This site asks a binder to satisfy two kinds of chemistry at once. On the DRBM domain-containing protein of Serendipita vermifera MAFF 305830, a set of strands displays charged side chains, mostly acidic, beside a patch of tryptophan, tyrosine and methionine, with polar loops nearby. Covering the greasy patch releases water, but any polar group covered along with it needs a new partner.

Target sequence: MSANQPTAPHIAPPNHPPDYWRQLLNALATSCNLRFRSDLEYVEEQRAWWATYHLLNPDNTNANYLGMDNGTSQDIAKEWAARQSYETLVTLIQQWTQAASQT

Starting design, an 89-residue minibinder: MSEEEKRERALNYVRSLESMQSQILENIGDSDDPAEKRNDEIRNRVYLRRMKRDIEEFKEYVDSIGVDVEESRRAYAELERMIRELERR

Backbone model:
Amino acid sequence: MSANQPTAPHIAPPNHPPDYWRQLLNALATSCNLRFRSDLEYVEEQRAWWATYHLLNPDNTNANYLGMDNGTSQDIAKEWAARQSYETLVTLIQQWTQAASQT
Amino acid sequence: MSEEEKRERALNYVRSLESMQSQILENIGDSDDPAEKRNDEIRNRVYLRRMKRDIEEFKEYVDSIGVDVEESRRAYAELERMIRELERR
């Protein structure tokens, strides 16, 4: 049995400029009066950072999970995670808007 | 904060805990692709560790506002059980 090798961590952001998705995520959240944060963890065995995004409750506890990804630096991890998080947040906002219109 | 507002917040956190249970099940990776499987194991470990911290923060907050509801205790116990089982895999 050969050891399964993990997919290499991202070494570069997915787009230019290097904060493209973080800017989109922040703009979308701000337009909806939503707050969010990223949490970072370094995984030594992978030599990579992982970033996880959540929306925040009013008391600053984590609410909805948005996305997570990795990278060789904090910025790269956050940027890839922000890409996933943006897509999730778009979906959540669409769901909330549809639910509100039905009540 | 009134007792009614405290109870309403506590019940909202119970709903959040129940939503977390569904989110965890949806977000745990279990790829059939061997190249992705090791990455899923690492990702799942990071994710579950984060969720454990989030659950503890919820518990501390609910305790601090002095409202303890039976639904809350059940939700914490179920989430903790589920996370322990997922960590053993």

The binder meets the site mainly through its second helix, with a few contacts from the first. Every complex described here is a computed model, and every binding outcome is a prediction drawn from such models, with nothing measured. Each mutant is made from, and compared with, the baseline, meaning the best design so far. Replacements are always in the binder, as are residues not identified as the target's.

## Mutant 1

Asn27 rests on target Tyr65, Arg49 forms a salt bridge with target Glu41, and Phe58 lies against target Thr61. What does N27W+R49M+F58L do?

Prediction: The mutant is far inferior by the score, and no reliable binding arrangement emerges. Methionine cannot keep the salt bridge, a plausible cost, but the three replacements cannot be judged separately.

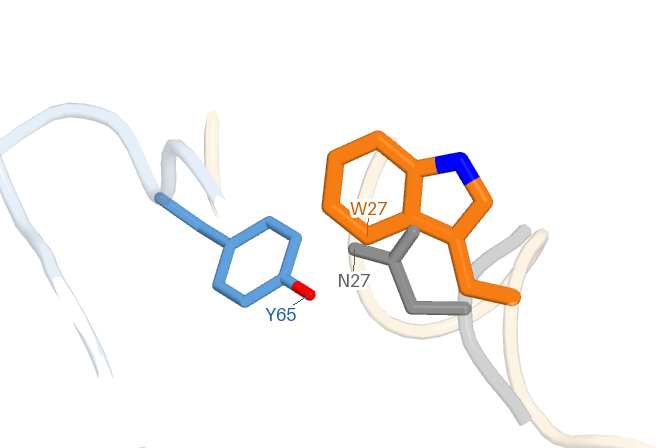
N27W beside target Tyr65, overlaid on the baseline pose, with the old side chain gray, the new one orange and the target blue. Dashes in these pictures mark polar contacts in a single prediction; some don't hold up in repeat predictions, and the text doesn't count them.

## Mutant 2

Arg38 touches target Asn4, Gln5 and Pro6 and pairs with target Glu45. Tyr47 covers target Tyr65 and Met68, while Glu57 pairs with target Arg37. How does R38Y+Y47T+E57S fare?

Prediction: By the score it is far inferior. Its position on the target is uncertain, perhaps because two charge pairs and an aromatic contact are given up together.

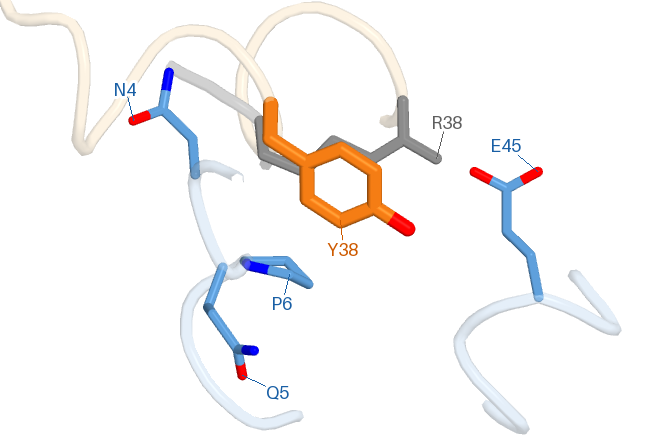
R38Y on the baseline pose, with target Asn4, Gln5, Pro6 and Glu45.

## Mutant 3

Arg49 both lies against target Glu41 and complements its charge. What follows from R49Y alone?

Prediction: The result is far inferior by the score, with no dependable model of the complex. Tyrosine offers bulk and a hydroxyl but no positive charge, which suggests that the salt bridge matters here.

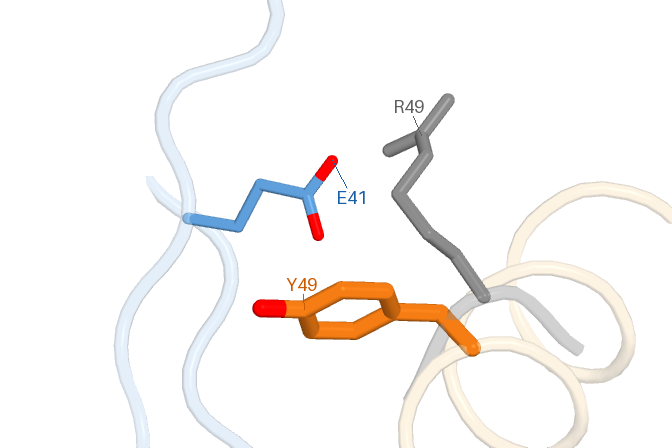
R49Y on the baseline pose, next to target Glu41.

## Mutant 4

Ala35 grazes target Gln5, Pro6 and Thr7, Glu36 hydrogen-bonds to that threonine, and Arg45 pairs with target Glu45. What is the effect of A35Q+E36R+R45G?

Prediction: This combination is far inferior by the score and cannot be placed with confidence. Glycine removes a charge pair and tends to loosen helices, though the other replacements may also contribute.

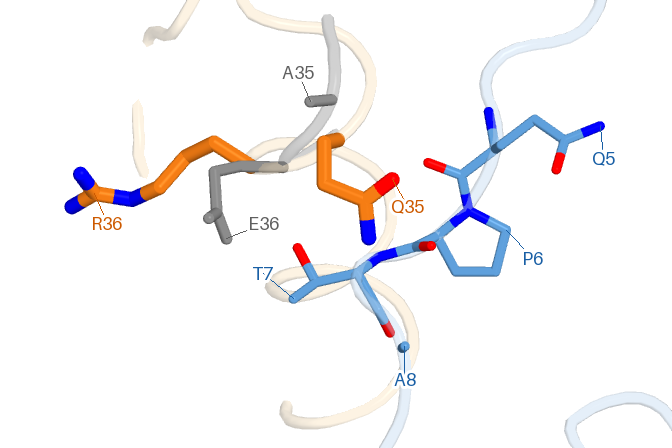
A35Q+E36R on the baseline pose, along target Gln5, Pro6, Thr7 and Ala8.

## Mutant 5

Tyr13 hydrogen-bonds to target Asp59, Tyr61 leans on the same aspartate, and Arg49 pairs with target Glu41. How does Y13F+R49F+Y61W compare?

Prediction: It is far inferior by the score, and its binding geometry is unresolved. Neither phenylalanine can keep the polar interaction it inherits, and mutant 3 suggests that losing Arg49 could be enough.

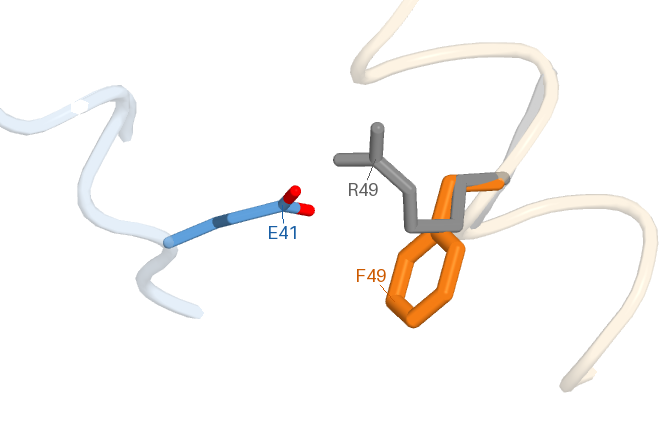
R49F on the baseline pose, facing target Glu41.

## Mutant 6

Lys37 has no lasting contact with the target. Arg43 and Val46 both sit on target Trp50 and Met68, and Arg43 also hydrogen-bonds to target Tyr65. What happens with K37I+R43F+V46R?

Prediction: A design far inferior by the score results, without a credible pose. Likely costs include the missing hydrogen bond and a long, charged side chain where valine fits a nonpolar surface.

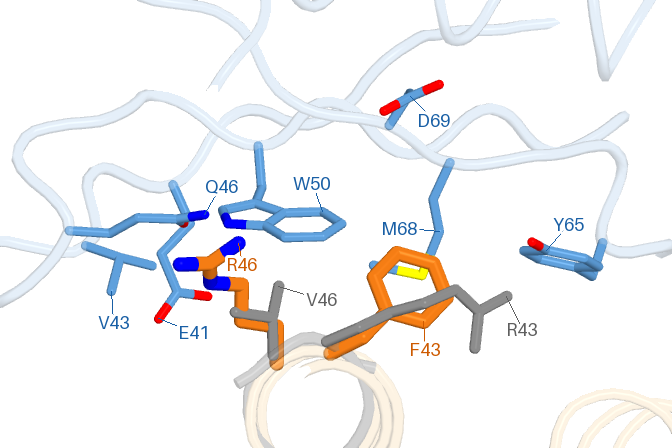
R43F+V46R on the baseline pose, around target Trp50, Tyr65 and Met68.

## Mutant 7

Met20 only brushes target Asn62. Arg50 pairs with target Asp39 and touches target His54, while Asp54 hydrogen-bonds to target His54 and Asn62. Where does M20Y+R50V+D54Q stand?

Prediction: It is far superior by the score, and all three replacements enter the baseline. Tyr20 lies against target Thr61 and Asn62 and hydrogen-bonds to the latter's backbone. Val50 touches target Asp39, while Gln54 rests on target Arg37 and hydrogen-bonds to target Asp39 and Asn62.

Elsewhere, Gln23 gains a hydrogen bond to the backbone of target Asn62, and Asn39 switches its hydrogen bonding from target Gln46 to target Thr7. Tyr13 loses its bond to target Asp59, and Ile42 its contact with target Glu45. A better grip on the loop and the removal of a negative charge near target Asp39 may outweigh the lost salt bridge, but no single replacement can take the credit.

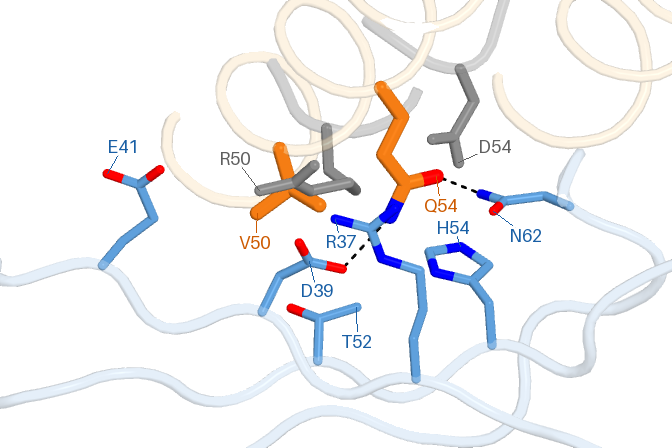
R50V+D54Q among target Arg37, Asp39, His54 and Asn62.

## Mutant 8

In the new baseline, Arg43 still stretches across target Trp50 and Met68 and hydrogen-bonds to target Tyr65. What does R43M do?

Prediction: This single replacement leaves the design far inferior by the score, with no trustworthy placement. Methionine is also long and flexible, so arginine's charged, hydrogen-bonding tip is probably what is missed.

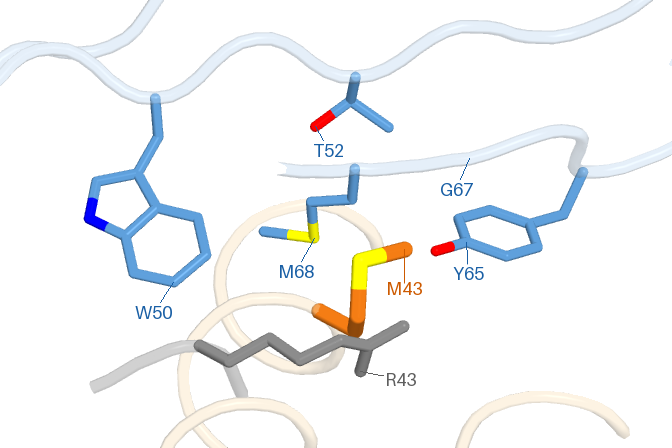
R43M on the baseline pose, with target Trp50, Tyr65 and Met68.

## Mutant 9

Ser19 skims target Asn62, and Gln23 bonds to that residue's backbone. Asn39 touches target Pro6 and hydrogen-bonds to the backbone and side chain of target Thr7. How does S19G+Q23M+N39H fare?

Prediction: By the score, the mutant is far inferior. The binder shifts, with Gly19 making no steady contact, Met23 on target Tyr65, and His39 on target Thr7 and Trp50. Tyr20 leaves target Thr61 and Asn62 to bond with target His54. The original hydrogen bonds may help hold the helices in register.

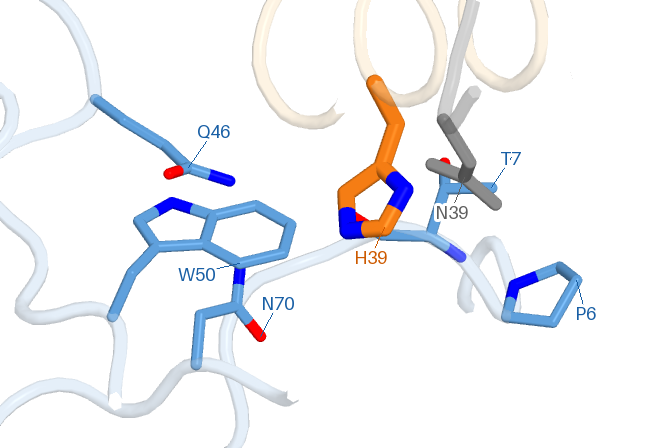
N39H near target Pro6, Thr7, Gln46 and Trp50.

## Mutant 10

Tyr20 covers target Thr61 and Asn62 and bonds to the backbone there. What comes of Y20I?

Prediction: Isoleucine makes the design far inferior by the score. The binder adopts a different pose, with Ile20 against target Tyr65. A shorter, branched side chain with no hydroxyl probably cannot hold the loop as tyrosine does.

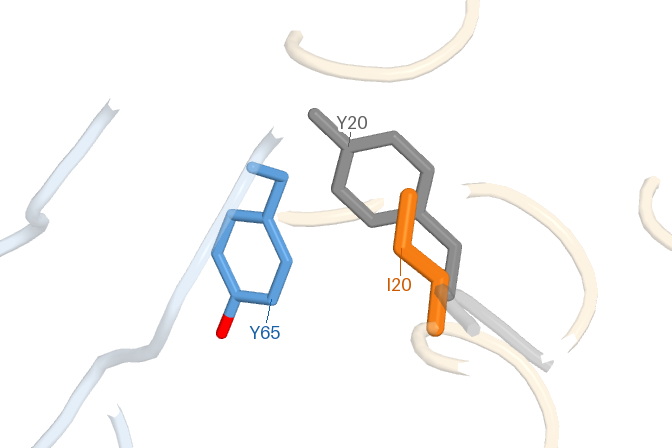
Y20I beside target Tyr65, with the baseline overlaid on the mutant's pose.

## Mutant 11

Val46 nestles among target Glu41, Trp50 and Met68. How does V46A compare?

Prediction: Alanine is far inferior by the score, and no convincing complex forms in the model. Removing two methyl groups presumably leaves a gap over the nonpolar patch.

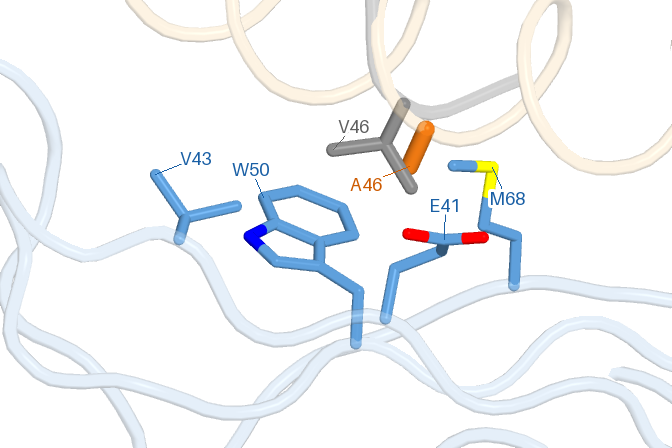
V46A on the baseline pose, amid target Glu41, Val43, Trp50 and Met68.

## Mutant 12

Gln23, Asn39 and Arg43 hydrogen-bond to target Asn62, Thr7 and Tyr65, respectively. What is the effect of Q23M+N39H+R43M?

Prediction: Together they give a design far inferior by the score. It sits differently, with Met23 on target Tyr65, His39 bonded to target Asn64, and Met43 against target Asn64 and Leu92. R43M is costly by itself, so this says little about the other two.

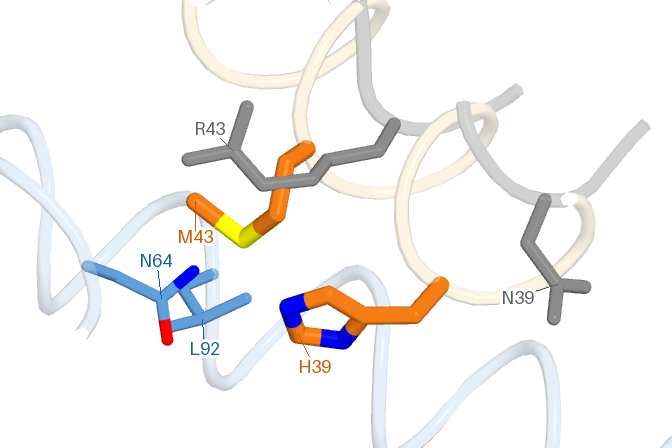
N39H+R43M near target Asn64 and Leu92, with the baseline overlaid on the mutant's pose.

## Mutant 13

Arg43 lies over target Trp50 and Met68, Arg49 pairs with target Glu41, and Arg53 pairs with target Asp39 and Glu41. What happens with R43E+R49Q+R53M?

Prediction: The mutant is far inferior by the score and finds no well-defined position. Removing three positive charges and adding a negative one probably suits this acidic surface poorly.

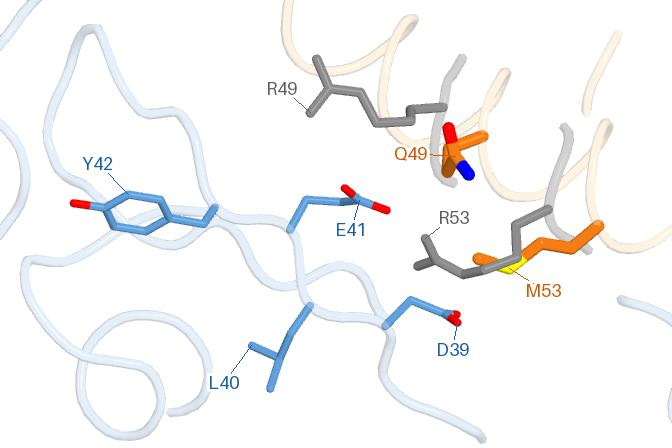
R49Q+R53M on the baseline pose, opposite target Asp39 and Glu41.

## Mutant 14

Arg38 touches target Pro6 and pairs with target Glu45. Between them, Arg43 and Tyr47 cover target Trp50, Tyr65 and Met68. Where does R38F+R43N+Y47N stand?

Prediction: It proves far inferior by the score, with its pose in doubt. Two short, polar asparagines would cover the greasy patch poorly, and phenylalanine cannot form a salt bridge.

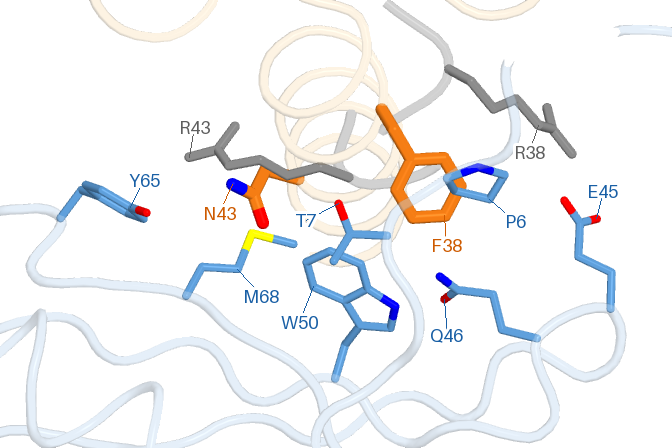
R38F+R43N on the baseline pose, with target Pro6, Glu45, Trp50, Tyr65 and Met68.

## Mutant 15

Arg38 and Arg49 pair with target Glu45 and Glu41, respectively, while Gln54 touches target Arg37 and bonds to target Asp39 and Asn62. What does R38K+R49H+Q54Y do?

Prediction: By the score this set is far inferior, and it yields no reliable contacts to inspect. Histidine is mostly neutral and may be a poor substitute for Arg49, so the individual effects of Lys38 and Tyr54 remain unknown.

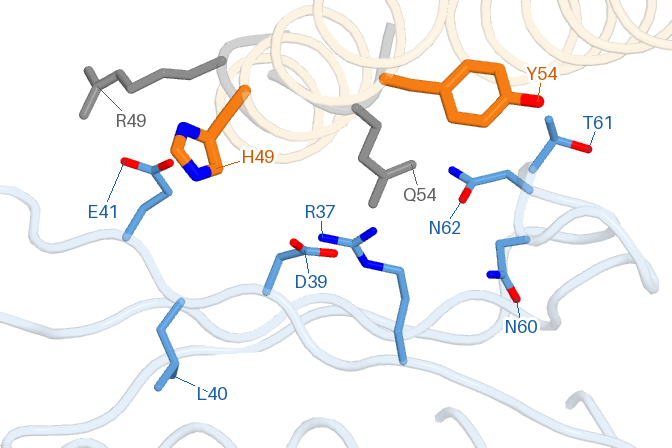
R49H+Q54Y on the baseline pose, near target Arg37, Asp39, Glu41 and Asn62.

## Mutant 16

Ser19 makes only glancing contact with target Asn62. How does S19I fare?

Prediction: The mutant is inferior by the score. It takes another pose, in which Ile19 meets target Thr91, Leu92 and Gln95. An added hydrophobic side chain at the rim may encourage a competing arrangement.

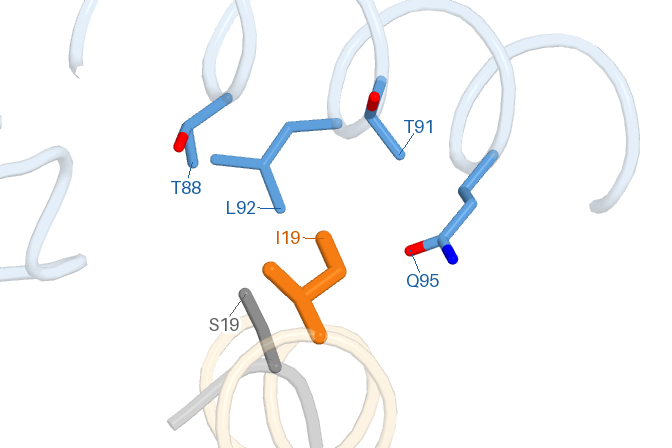
S19I near target Thr91, Leu92 and Gln95, with the baseline overlaid on the mutant's pose.

## Mutant 17

Tyr20 rests on target Thr61 and Asn62, with a hydrogen bond to the latter's backbone. What follows from Y20H?

Prediction: Histidine is inferior by the score, though less severely than isoleucine. His20 merely brushes target His54 and Ala63. Gln23 loses its bond to target Asn62, and Asn27 its contact with target Tyr65, while Asn39 and Tyr47 pick up other contacts. The smaller ring apparently lacks the reach to secure the loop.

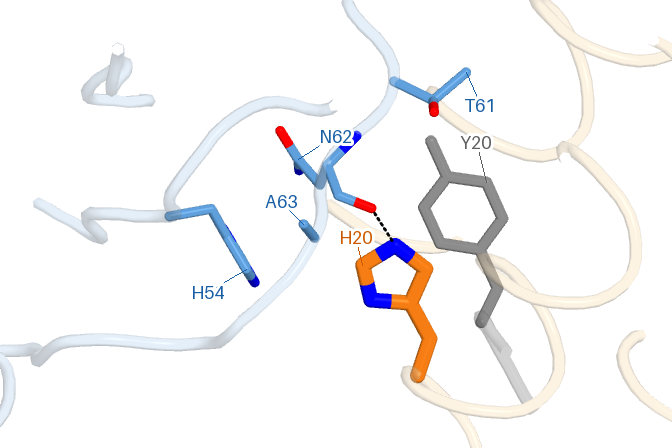
Y20H among target His54, Thr61, Asn62 and Ala63.

## Mutant 18

Ser16 touches target Thr61, Tyr20 contacts target Thr61 and Asn62, and Arg38 meets target Pro6 and Glu45. How does S16N+Y20N+R38N compare?

Prediction: The three asparagines make it far inferior by the score, with no clear placement on the target. Losing Tyr20 is a likely contributor, given the single replacements there, and the lost salt bridge at position 38 may add to the cost.

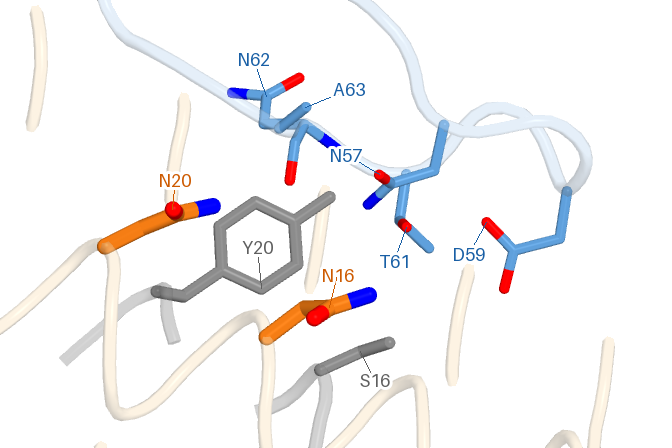
S16N+Y20N on the baseline pose, beside target Asp59, Thr61 and Asn62.

## Mutant 19

Gln54 lies against target Arg37 and hydrogen-bonds to target Asp39 and Asn62. What is the effect of Q54H?

Prediction: The mutant is superior by the score and becomes the baseline. The binder's His54 keeps both hydrogen-bond partners, adds target Arg37 as another, and presses against all of them and the target's own His54. A compact ring that can donate and accept hydrogen bonds seems well suited to this mixed-charge spot. The gain comes despite binder Arg53 now lying near the like charge of target Arg37.

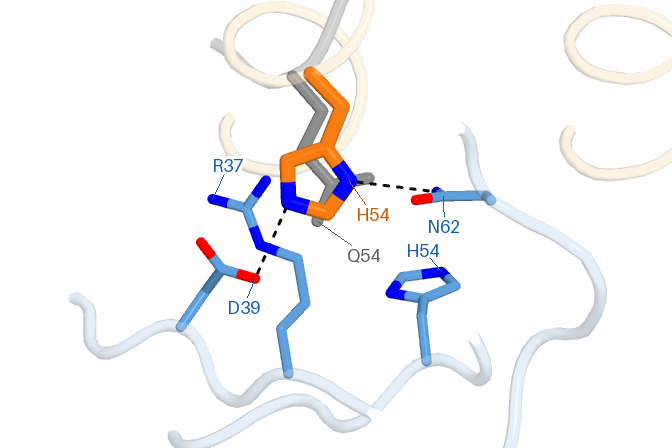
Q54H among target Arg37, Asp39, His54 and Asn62.

## What the target wants

The best design overall carries M20Y+R50V+D54H relative to the start. It is far superior to the starting design by the score, and its interface is predicted with confidence.

Final sequence: MSEEEKRERALNYVRSLESYQSQILENIGDSDDPAEKRNDEIRNRVYLRVMKRHIEEFKEYVDSIGVDVEESRRAYAELERMIRELERR

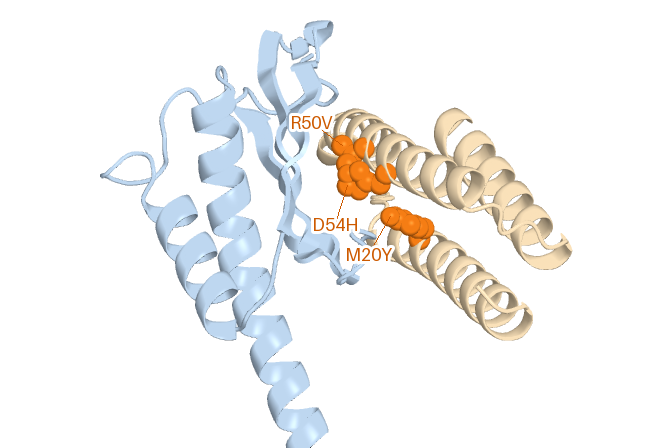
The final complex, with the target pale blue, the binder pale orange and the side chains of M20Y+R50V+D54H as orange spheres.

The predictions favor a second helix that closely covers target Trp50, Tyr65 and Met68. Single replacements support valine's branched, nonpolar bulk at position 46 and arginine's long chain and polar tip at 43. Ile42 and Tyr47 complete this modeled cover, although neither is tested alone.

Along the acidic surface, they favor positive charge, most clearly Arg49 opposite target Glu41. Arg38, Arg45 and Arg53 also form salt bridges, as does Glu57 with target Arg37, but these change only in combinations. Not every charge pair is needed, since valine takes the place of Arg50 in a favored combination.

Around target Thr61 and Asn62, the predictions favor rings that both pack and hydrogen-bond: tyrosine over histidine or isoleucine at position 20, and histidine over glutamine at 54. The amides of Gln23 and Asn39 add bonds to the target's backbone.

They disfavor shrinking Val46, removing the charge at 43 or 49, giving up Tyr20, and placing a greasy side chain such as isoleucine at 19. Predicted binding is best where close packing comes with partners for the target's polar groups.